Q: The target is the FDX-ACB domain of the phenylalanine--tRNA ligase beta subunit from Prochlorococcus marinus.

Target sequence: PTVPYMERDIALIHSKKYSSLEIMGLIKKTGRPLLEKVELIDRYEGSSMPEDEISQAFRIRYRDAKKTLVEKDINPIHEKIRNALKEKIKAELR

Starting nanobody, numbered sequentially: QVQLQESGGGSVQAGGSLRLSCVASGSVSSISAIDWYRQAPGKQRELVAGITSGGSRIYGDFVKGRFTISRDNAKNTVYLQMDSLKPEDTAVYYCAAWMKVGRHLLAKYWGHGTQVTVSS

A: All structures and outcomes discussed here are a structural model's predictions, plausible but untested by measurement.

Q: What do S56I, W98Y and K108R do to the starting nanobody?

A: They are predicted to impair binding. In the binder's CDR3, the smaller Y98 keeps tryptophan's contacts with target I13, E92 and R94 but loses L93. R108 retains the salt bridge to target E92 and adds one to E53, while position 56 in CDR2 makes no lasting contact either way. The start remains the baseline.

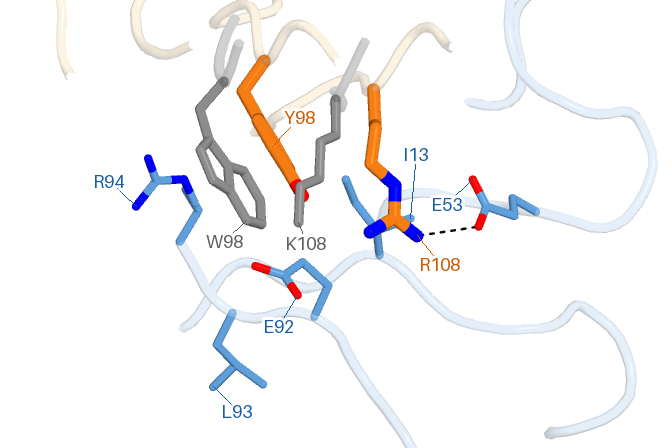
W98Y and K108R near target I13, E53, E92, L93 and R94, with old side chains gray, new ones orange and target residues blue. These views use one predicted model apiece and draw its polar contacts as dashes; the discussion ignores those that don't recur across predictions.

Q: What about V101Y with K108R?

A: This variant is predicted to bind worse. Y101 lies against target Y44 as valine does, and R108 preserves the salt bridge to target E92. Such similar contacts don't explain the decline.

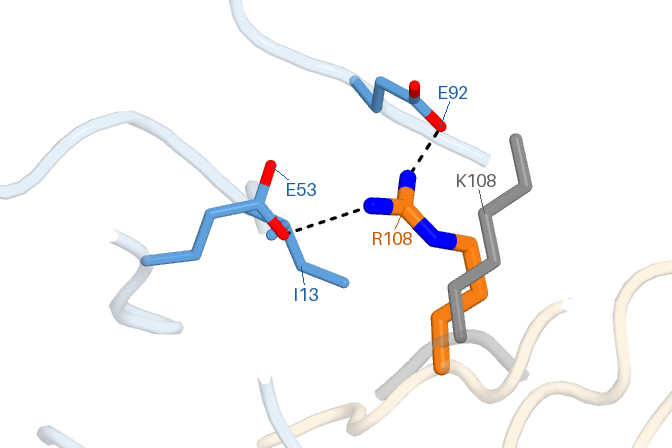
K108R beside target I13, E53 and E92.

Q: And W98Y, L105F and A107S?

A: Predicted binding is far worse, with no reliable placement of the nanobody. In the baseline, binder L105 nestles among target residues 42–44 and 55–57, and A107 touches target M49. A rigid ring may crowd the first site, and polar serine may suit the second poorly, but neither is tested alone.

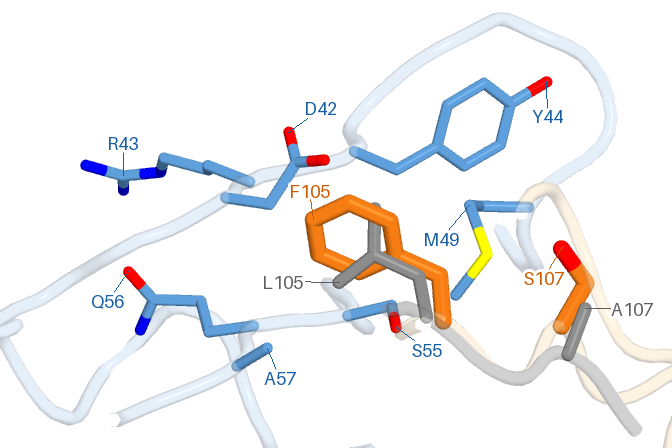
L105F and A107S among target D42, R43, Y44, M49 and S55 to A57.

Q: How do A33E, L106M and A107L fare?

A: They are predicted to impair binding severely, leaving no trustworthy bound structure. The original residues touch target R94, A11 and M49, respectively, and binder L106 also forms a backbone hydrogen bond to target S55. Longer side chains might disturb this fit, though the culprit is unclear.

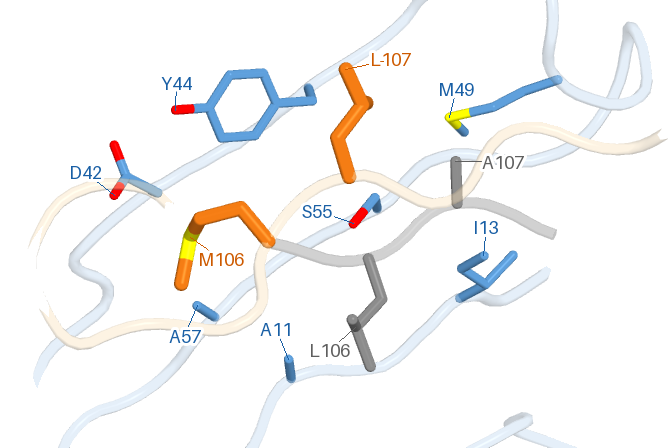
L106M and A107L near target A11, I13, Y44, M49 and S55.

Q: What happens with L105Y and K108V?

A: The variant is predicted to bind much worse, and its position on the target is uncertain. Valine cannot replace lysine's salt bridge to target E92, and tyrosine may be too bulky for the site around binder L105.

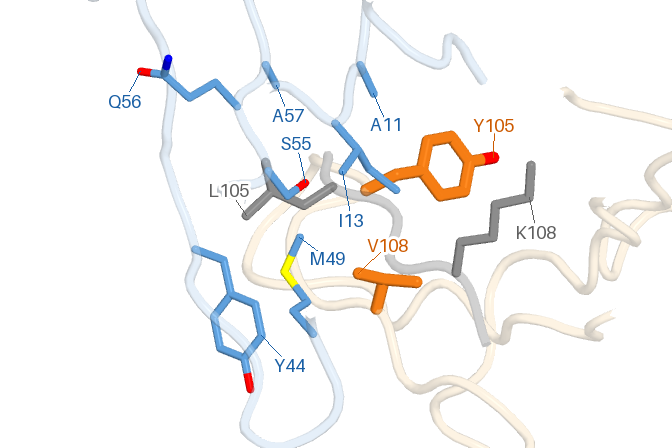
L105Y and K108V with target I13, Y44, M49 and S55 to A57.

Q: What about W98Y, G102R and A107L?

A: Together they are predicted to improve binding, and they form the new baseline. Y98 gives up target L93 but hydrogen-bonds to E92. R102 forms a salt bridge with target D42, where glycine has no stable contact, and L107 reaches target Y44 as well as M49. Charge pairing and fuller hydrophobic packing plausibly help, although W98Y and A107L also appear in poorer variants, and no mutation is isolated here.

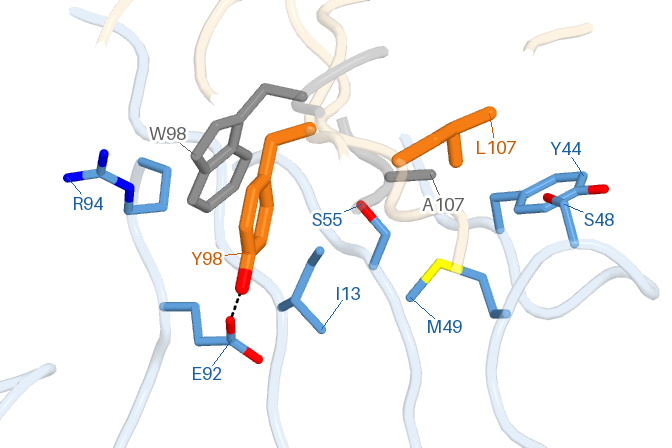
W98Y and A107L near target I13, Y44, M49, E92 and R94.

Q: From there, what do Y98L and L107N do?

A: They are predicted to impair binding greatly, and no dependable complex emerges. Leucine lacks the hydroxyl that can bond to target E92, while asparagine puts a polar amide where the baseline meets target Y44 and M49. Either could be costly.

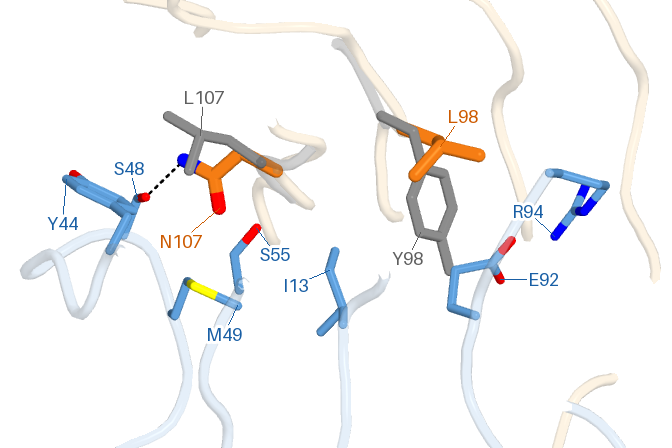
Y98L and L107N with target I13, Y44, M49, E92 and R94.

Q: And Y98N with K108R?

A: This pair is predicted to bind far worse, with no credible bound arrangement. Asparagine removes the ring lying against target I13, E92 and R94. That seems the likelier cause, since arginine keeps the charge that pairs binder K108 with target E53 and E92.

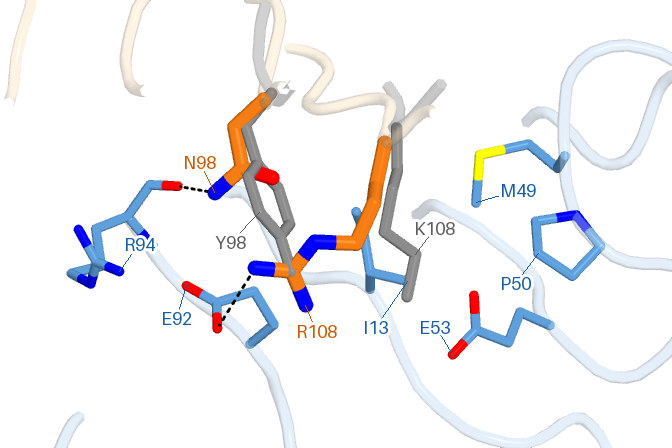
Y98N and K108R near target I13, P50, E53, E92 and R94.

Q: What do V101Y and K108R do on this baseline?

A: Here they are predicted to improve binding, and both carry forward. Binder V101 no longer holds target Y44 in the baseline, and the larger tyrosine restores that contact. R108 forms a salt bridge with target E53 and rests against E92, though binder Y98 loses its hydrogen bond. The same pair is unfavorable in the starting design, perhaps because valine already reaches target Y44 there.

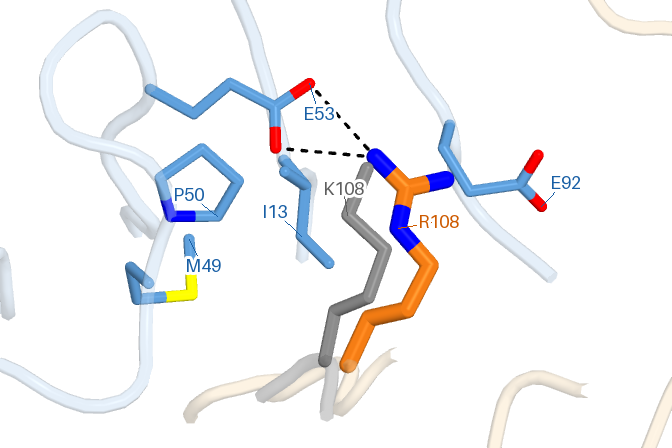
K108R among target I13, M49, P50, E53 and E92.

Q: How about D35M and Y101F?

A: Binding is predicted to worsen. F101 still meets target Y44, but methionine in CDR1 only grazes target R94, where aspartate forms a salt bridge. Losing that charge pair is the likely cost.

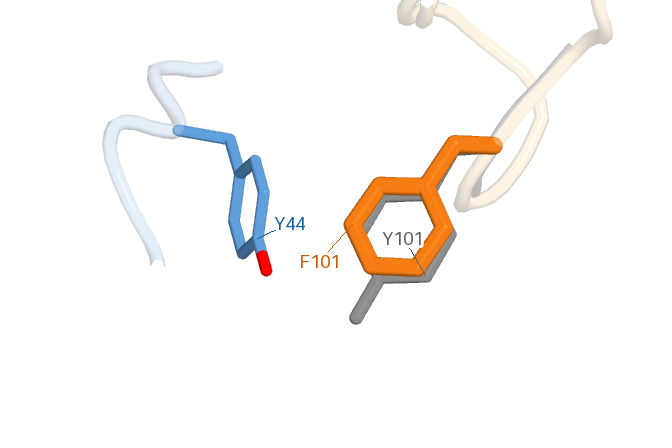
Y101F beside target Y44.

Q: And D35Y with Y101I?

A: These are also predicted to impair binding. Y35 lies against target R94 without balancing its charge, and I101 scarcely reaches target Y44. Both losses may matter, even though binder Y98 regains its hydrogen bond to target E92.

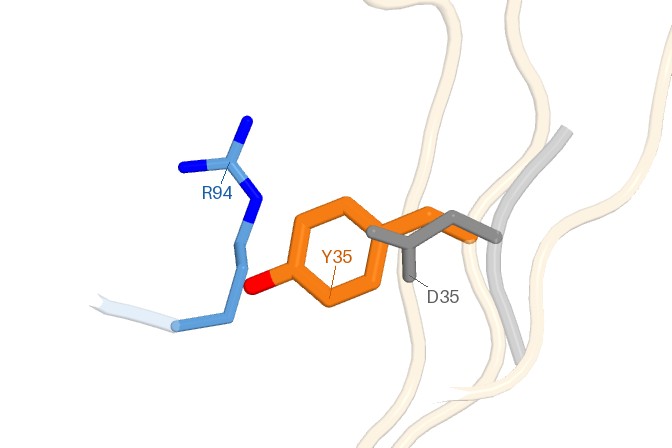
D35Y beside target R94.

Q: What about G54D with Y101F?

A: Predicted binding is essentially unchanged, so the baseline stays. Binder position 54 has no persistent contact before or after, and F101 keeps target Y44. The ring appears sufficient without its hydroxyl, which points to D35M as the problem in the earlier pairing.

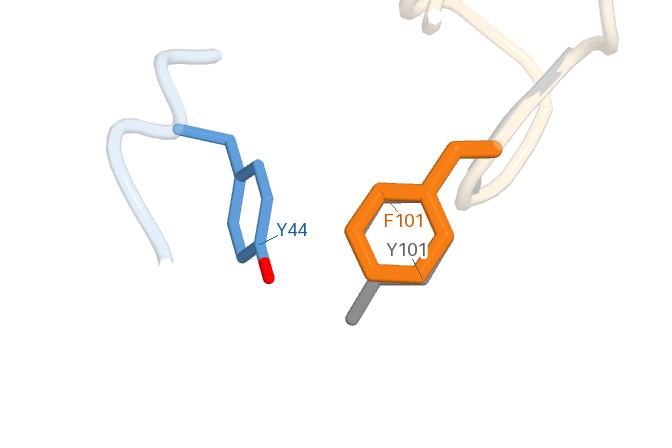
Y101F next to target Y44.

Q: What do T52S and I58K do?

A: The variant is predicted to bind better and becomes the baseline. In CDR2, position 52 only brushes target R94 as either residue, while K58 makes a new contact with it. Lysine's long chain may supply useful packing, but it also brings positive charges together, so the contacts don't fully explain the gain.

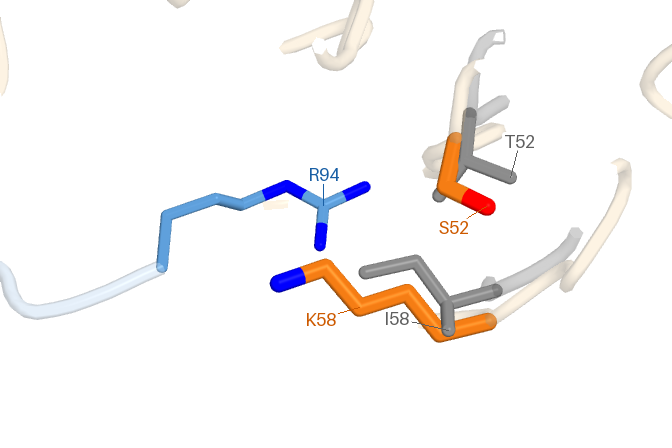
T52S and I58K around target R94.

Q: How do Y98R and L106Y fare?

A: They are predicted to impair binding sharply. R98 gains a salt bridge to target E92 but leaves R94. Y106 keeps the backbone bond to target S55 while trading I13 and L93 for A11 and R94. Binder A33 and D35 both lose target R94, suggesting that disruption there outweighs the new charge pair.

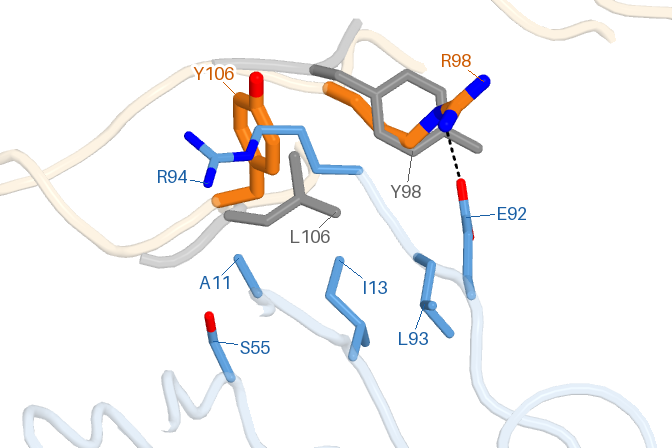
Y98R and L106Y among target A11, I13, S55, E92, L93 and R94.

Q: And A33Y with H104W?

A: The prediction is for much worse binding. Y33 still touches target R94, and W104 adds target D42 and A57 to histidine's contact with I41. However, binder D35 and K58 lose packing against target R94, and framework Y37 loses its hydrogen bond to target E92. The larger rings may displace contacts that matter more.

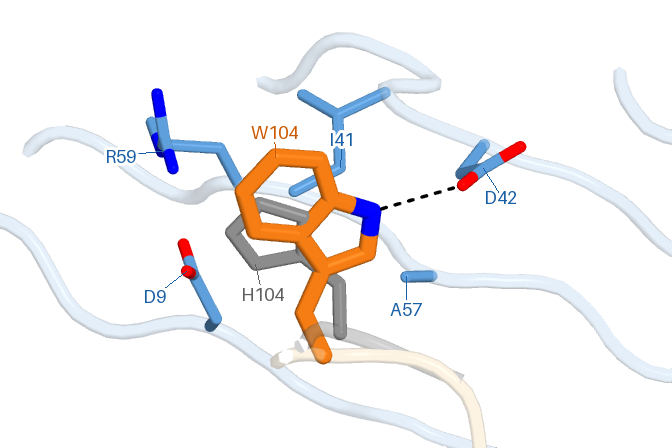
H104W near target D9, I41, D42, A57 and R59.

Q: What about I51L, L106T and L107F?

A: This variant is predicted to bind far worse. Binder position 51 stays at the fringe of target R94. T106 keeps the backbone bond to target S55 but loses the hydrophobic contacts with I13 and L93. F107 spreads from target Y44 and M49 onto S48 and S55, while binder Y101 loses target Y44. Too little hydrophobic surface at 106 or too much bulk at 107 could be responsible.

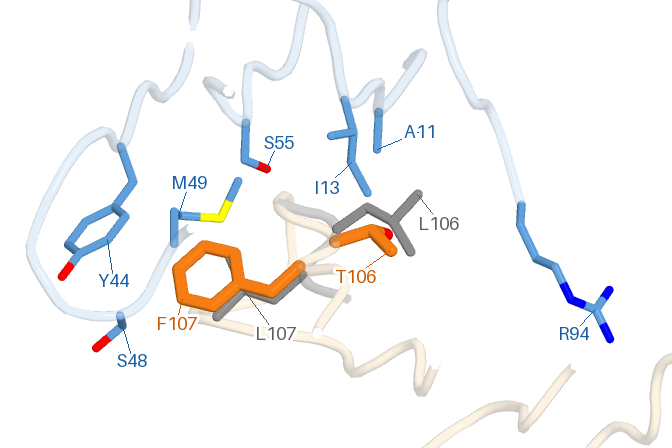
L106T and L107F with target A11, I13, Y44, S48, M49 and S55.

Q: Which design comes out best overall?

A: The one carrying T52S, I58K, W98Y, V101Y, G102R, A107L and K108R. It is predicted to bind far better than the start, with moderate confidence in the modelled interface.

Its sequence: QVQLQESGGGSVQAGGSLRLSCVASGSVSSISAIDWYRQAPGKQRELVAGISSGGSRKYGDFVKGRFTISRDNAKNTVYLQMDSLKPEDTAVYYCAAYMKYRRHLLLRYWGHGTQVTVSS

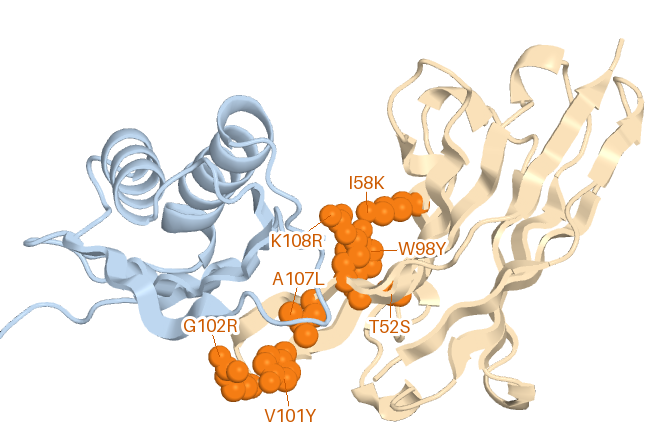
The final complex, with the target pale blue, the binder pale orange and side chains that differ from the start as orange spheres.

Q: What does this target want from a binder?

A: The predictions favor a CDR3 with a hydrophobic center of moderate bulk. Binder L105 lies across the target strands at D42–R43 and S55–A57. L106 meets target I13 and L93 and bonds through its backbone to S55, while L107 covers target Y44 and M49. Aromatic rings flank these leucines, with tyrosine at 98 against target E92 and R94, and tyrosine or phenylalanine at 101 against target Y44.

Around that center, they favor complementary charges: binder D35 for target R94, R102 for target D42, and R108 for target E53 and E92. Binder S52 and K58 are favored as a pair, for unclear reasons.

They argue against removing the acid at binder position 35 or the ring at 98, putting polar or aromatic residues at 105–107, and enlarging 33 and 104 together. Because every variant combines mutations, these preferences are inferences, and they can shift with the surrounding sequence.